# Mutating a minibinder against a mycobacterial protein adenylyltransferase

The target was a protein adenylyltransferase from Mycobacteriaceae.

Target sequence: MPRRSSYVDPTTGILTNLVHARTIADLVSAEHDLVTVRHIQLSEHPVPGDFDLDHLKAIHRHLFGDVYPFAGELRTVDIFKAGSTSQFAPARTLVAAAAHVFVRIQEDDYLCGLDRDEFVVRLSRHFTAINRLHPFREGNGRTQRLFLQYLAEHAGYQLDWSRINRADLLATCRDRTLQARCLLDAVTLPQQGLAGPGAPEQH

Starting binder sequence: GVIDAARRVVAALGLSDRDLEELIALIRREQAKGDPVRLARAATAWFAQFEGVRVIVSPIPKDPDFEEGDLPFTFVFEVEYLNQ

Computed backbone of the complex, before any changes:
């Protein structure tokens, strides 16, 4: 019988949840359905924000708010995930580690004014940094992908995760690193011919 | 997998080789309790306790596009520090 933790419901032995799931199979099904709907909505009506930690937290809250009571909250425990070879940021240092990650995005001027090849290099570095933070108890991958989709759109590009080779995507769960070459087919200019990413729409 | 994650937990916590053997044995006993059908439907959290530390292992939904394997969930190790 599982002991109480801040995230595990002691009566069910699975993550505490708002969908009344009592088995892992039911939680998997409900999470998939509800998050898929939210992802579609948030792709069409983006979560507003300034591309900082609060923006990432807001995205998580909107994606997972129907599923988990901890949606939008940083984790308070250290975690290790099966299948990952990299260690995630310790909970006690999350806020400080996140500040360093998001300052680098700010220092890169939110990736604006870059040609596509340089944009892809910078995007891969920021993906890797956020992926290693792993700041939520669950839902990190989907949250960071939507965050980076918004960042790309802000910079004048379109980012389509479905255009990345599946084996390359799976590798990011293993070593937390996304190589720039993996993004080449996924990052495009919008269909209507923007001359290039425009600096004015950043602010 | 789960065994590799256990090694990383033990290394990160500075636990002994004996503690690692204990954690691996516990993982294998929990996996042996269920057949694959039961595991896919009903895996639940369990814990192990070591000097000053409790490790909680829980099933969580996979990100369906990013994680391989036959099960629709994976395991996460949570670390709780006792009396520190």

All structures and changes in binding described here came from prediction, not from measurement.

## 1. I60S

The I60S variant scored above the starting design and became the best design so far. In the binder's first strand, I60 had rested against the target's L15 and E138. Serine gave up that packing and hydrogen-bonded to the target's R137. A small polar side chain probably suited this charged spot better than a branched hydrocarbon.

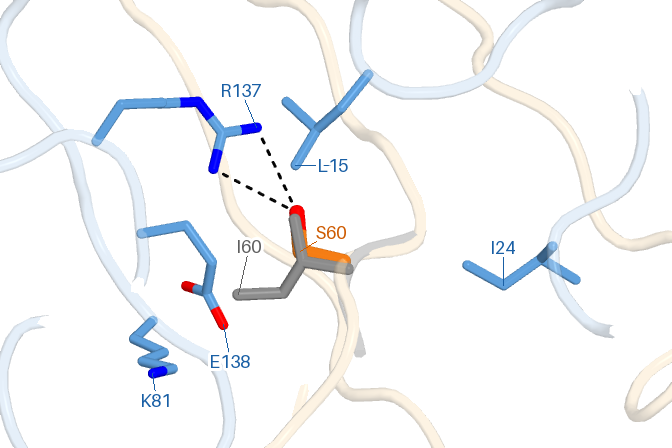
I60S, with the old side chain in gray, the new one in orange, and target residues including L15, R137 and E138 in blue. These views use one predicted model apiece and draw its polar contacts as dashes; the discussion ignores those that don't recur across predictions.

## 2. E67D

With E67D, the design scored about level with the best so far, and the mutation was not kept. The shorter acid, in the loop between the binder's strands, preserved the salt bridge to the target's K81 and exchanged packing on C173 for a backbone hydrogen bond to R166. Nearby, binder D65 paired with target R145. These changes apparently balanced out.

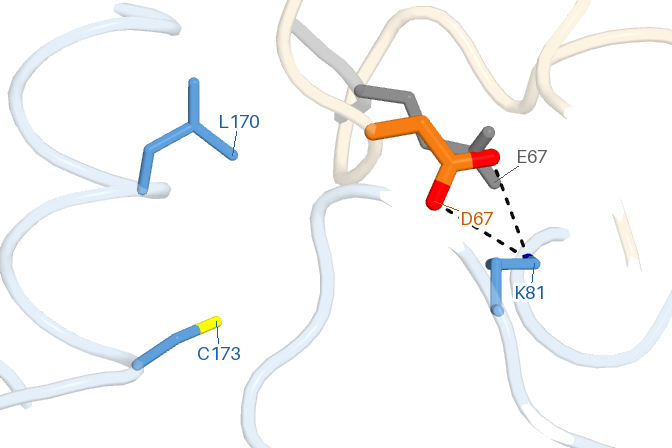
E67D beside the target's K81, L170 and C173.

## 3. E68D

E68D scored far above the best design so far and was carried forward with I60S. In the same loop, E68 had leaned on the target's L170, which aspartate only grazed.

That local loss hardly explained the gain, but the binder's third helix also changed partners. Its R41 left target A25 and hydrogen-bonded to the backbone of P10 and T11, while its T44 and A45 lost, respectively, packing and a backbone hydrogen bond with target G13. In the first helix, binder A5 met target A82. The benefit may have come from this altered seating.

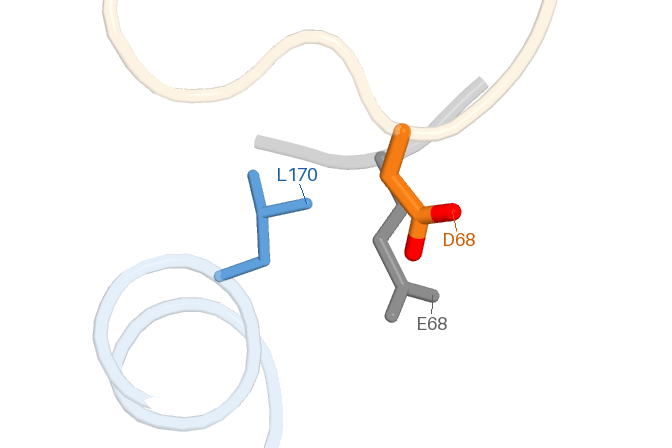
E68D next to the target's L170.

## 4. R8I

R8I put the variant far below the best design so far. From the binder's first helix, arginine had lain against target F80 and hydrogen-bonded to the backbone of K81 and S84. Isoleucine touched F80 and T85, but its side chain could donate no hydrogen bonds. That was a likely cost, although binder R41 also lost its bonds to target P10 and T11.

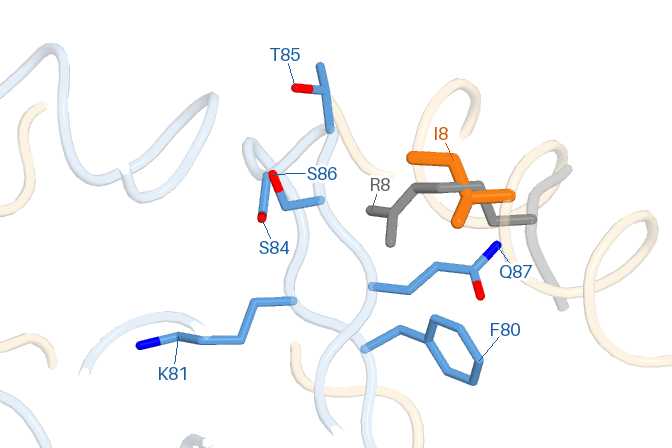
R8I among target residues including F80, K81, S84 and T85.

## 5. T74Y

The T74Y variant scored far below the best design so far. In the binder's second strand, threonine had contacted target K81 and hydrogen-bonded to the backbone of A82. Tyrosine stayed against K81 but bonded to E138 instead. Binder R8 came off target F80, and binder R41 returned from target P10 and T11 to A25, suggesting that the large ring displaced the binder.

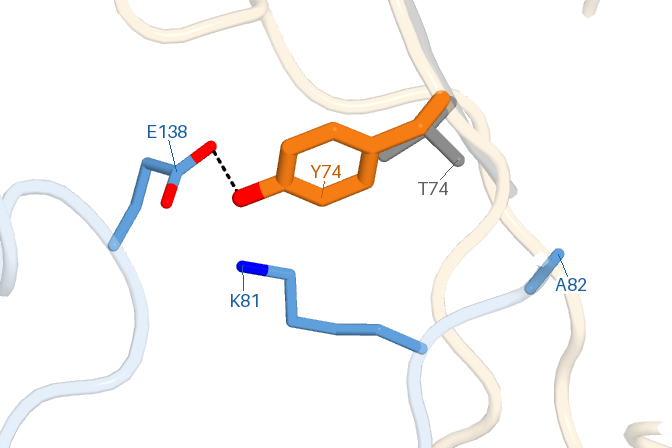
T74Y with the target's K81, A82 and E138.

## 6. R41Y

R41Y dropped the design far below the best so far. On the binder's third helix, tyrosine merely brushed the target's I24 and A25, and arginine's bonds to the P10 and T11 backbone were gone. Binder I56 and S58 also lost their packing on target V8. A long, flexible hydrogen-bond donor seemed a better match for this target loop than a rigid ring.

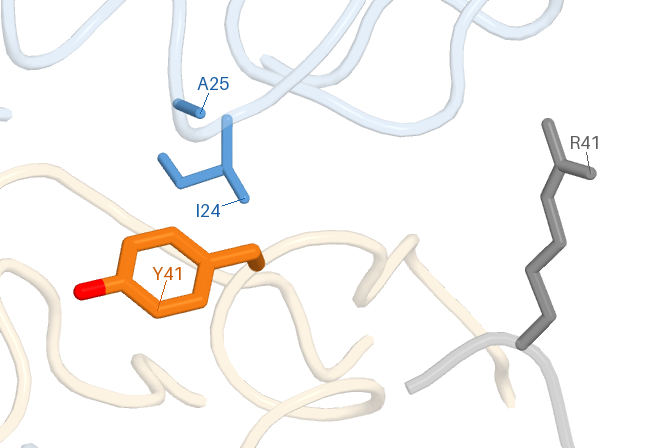
R41Y near the target's I24 and A25, with the old binder laid onto the new pose.

## 7. V37L

With V37L, the variant scored far below the best design so far. Valine, in the binder's third helix, had only skimmed the target's T12, G13 and I14, and leucine made no lasting contact. So faint a contact explained little. The effect may have been indirect, since binder R41 again let go of target P10 and T11, and binder I56 left target V8.

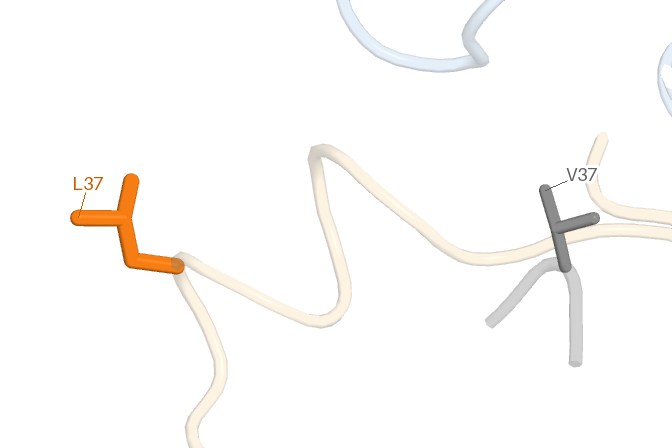
V37L, with the old binder laid onto the new pose and no target residue near enough to draw.

## 8. N83D

N83D scored far below the best design so far. Neither asparagine nor aspartate, near the binder's C-terminus, held a stable contact with the target, so there was no local explanation. Binder R41 once more exchanged target P10 and T11 for A25, though why this mutation should move it was unclear.

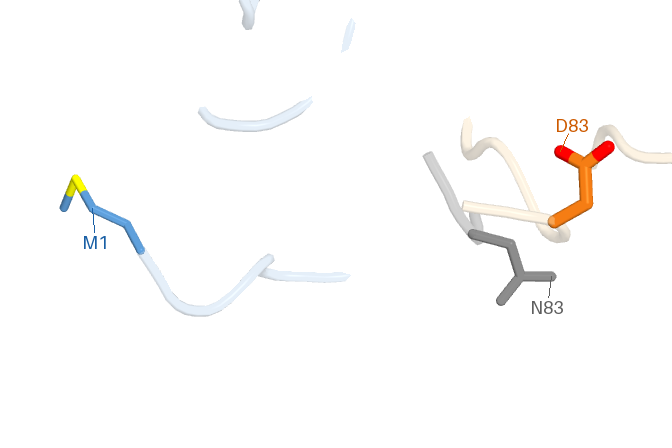
N83D with the target's M1.

## 9. D65L

The D65L variant scored on a par with the best design so far and was set aside. In the binder's interstrand loop, D65 had made a backbone hydrogen bond to target R166. Leucine instead lay against the target's R145, R166 and L169, while binder D63 lost its packing on target R142. The new nonpolar contact seemed only to repay what was lost.

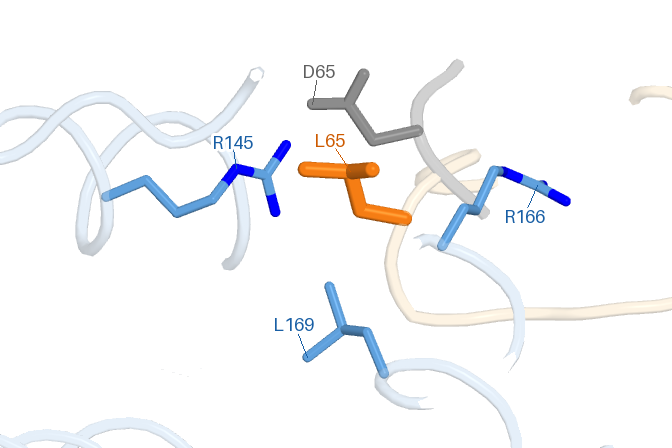
D65L alongside the target's R145, R166 and L169.

## 10. A12E

A12E scored much the same as the best design so far, which stayed in place. Like alanine, glutamate on the binder's first helix touched target F80, but it also brought a negative charge close to D78. Any repulsion may have been offset by new hydrogen bonds from binder R54 to target S5 and from binder E78 to the backbone of target Y7.

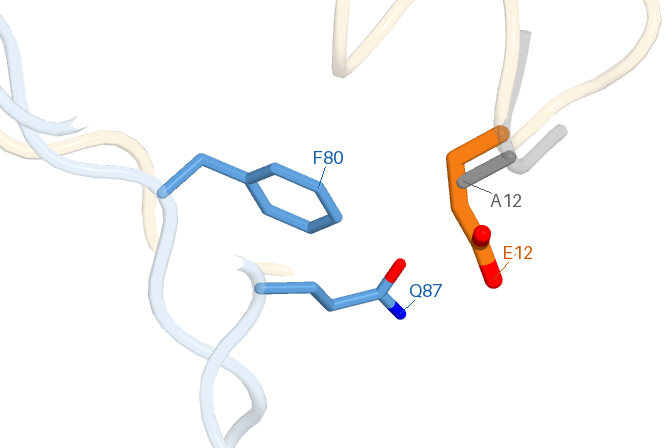
A12E near the target's F80 and Q87.

## 11. F75Q

F75Q left the variant about even with the best design so far and was not adopted. Both residues, in the binder's second strand, made the same main-chain hydrogen bond with target A82, and neighboring binder V76 gained contact with target K81. Because this position met the target through its backbone, the ring appeared dispensable.

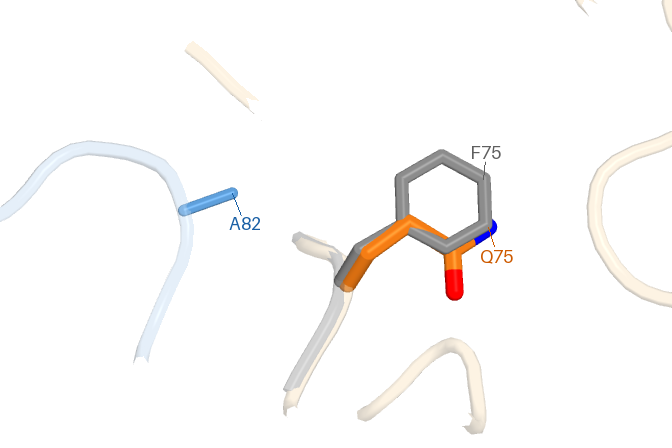
F75Q beside the target's A82.

## 12. E80D

With E80D, the design scored roughly level with the best so far, so glutamate stayed. In the binder's second strand, E80 had packed and formed a salt bridge with target R4. Aspartate paired with target R3 instead and touched V77. The adjacent arginines apparently offered a partner for an acid of either length.

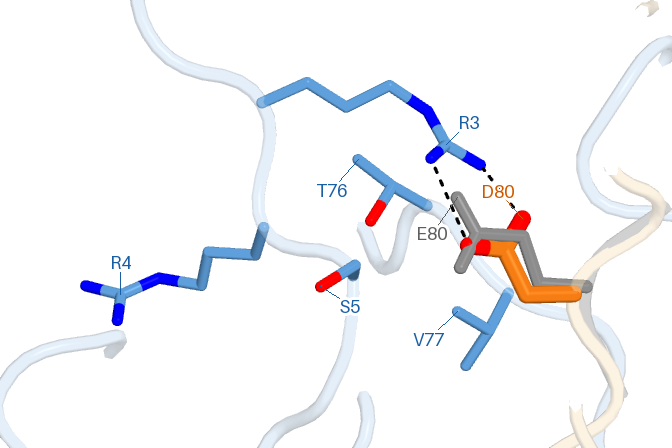
E80D with target residues including R3, R4 and V77.

## 13. R54Q

The R54Q variant fell far below the best design so far. In the binder's first strand, R54 had lain against target R3 despite their like charges. Glutamine removed that repulsion but scarcely reached the target's P2, R3 and R4. Arginines can stack, so the packing may have outweighed the charge penalty. Binder A5 also left target A82, and binder R41 lost target P10 and T11.

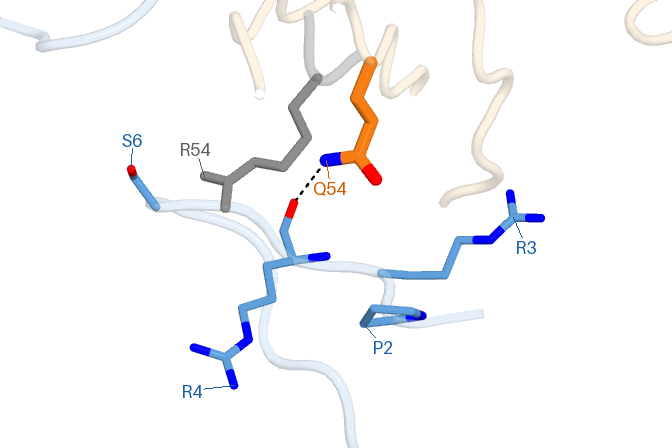
R54Q near the target's P2, R3, R4 and S6.

## 14. F77D

F77D scored far below the best design so far. In the binder's second strand, F77 had paired backbone to backbone with target F80. With aspartate, the complex could not be modelled reliably, leaving no new contacts to interpret. Aspartate is a poor strand former, and putting it in place of a large hydrophobic residue may have destabilized the strand or the fold.

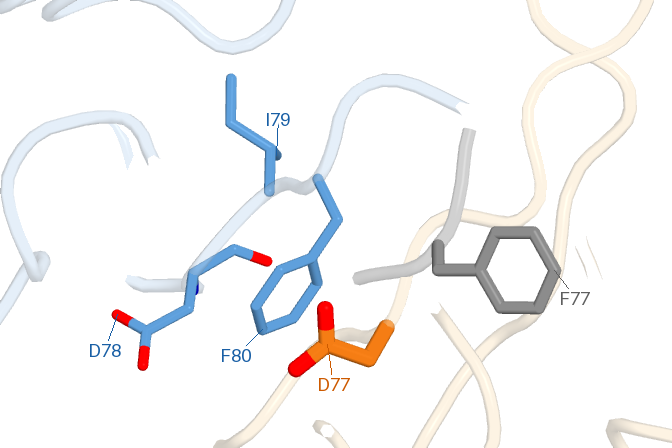
F77D with the target's D78, I79 and F80.

## 15. S60R

S60R sent the variant far below the best design so far. Arginine in the binder's first strand gave up serine's hydrogen bond to target R137. It formed a salt bridge with target E138 but also pressed against the positively charged K81. Elsewhere, binder A5, R8 and R41 lost contacts with target A82, F80 and P10, respectively. Since serine also outscored isoleucine, the site seemed to favor a small polar residue.

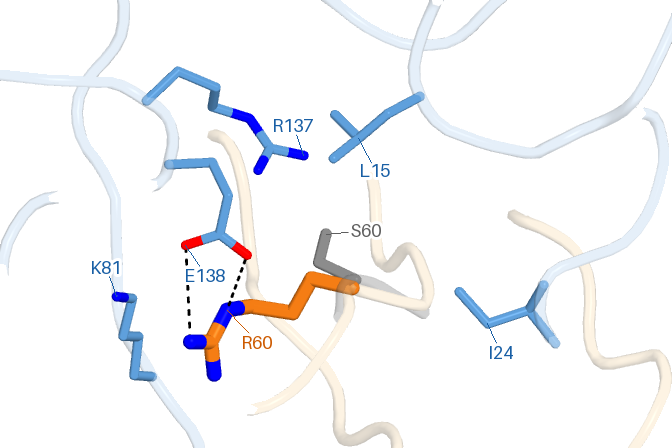
S60R among target residues including K81, R137 and E138.

## What the predictions favor

The best design overall carried I60S and E68D. It scored far above the start, and its interface was predicted with confidence.

Final binder sequence: GVIDAARRVVAALGLSDRDLEELIALIRREQAKGDPVRLARAATAWFAQFEGVRVIVSPSPKDPDFEDGDLPFTFVFEVEYLNQ

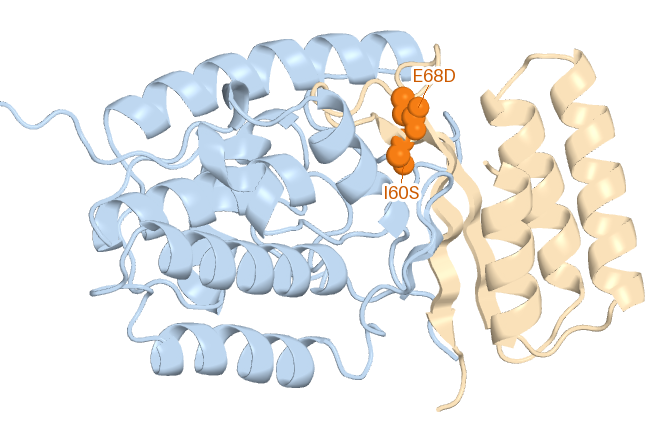
The final complex, with the target in pale blue, the binder in pale orange, and the I60S and E68D side chains as orange spheres.

The predictions favored a binder whose second strand paired, through the backbone of F75, F77 and V79, with the target's A82, F80 and D78. Nonpolar binder residues V9, A12 and V79 covered target F80, while P59, P61, P72 and F73 met the target helix bearing I24 and V28. Binder F66 rested on target L169 and C173.

The target's arginines were met by polar partners: binder S58, S60 and E78 at R137, D63 at R145, and an acid at position 80 for R3 or R4. The shorter acid was preferred at binder position 68. Arginine was favored at binder positions 8 and 41, where it bonded to the target's backbone, and at 54, where it packed.

Binder positions 12, 65, 67, 75 and 80 tolerated the mutations tried, without gain. The predictions argued against replacing R8, R41 or R54, against bulk at 60 or 74, and against aspartate at 77. Even V37L and N83D, at positions with little or no target contact, were costly. Like most of the large losses, they coincided with binder R41 leaving the target's P10 loop, so that contact looked worth preserving, although it was never shown to be the cause.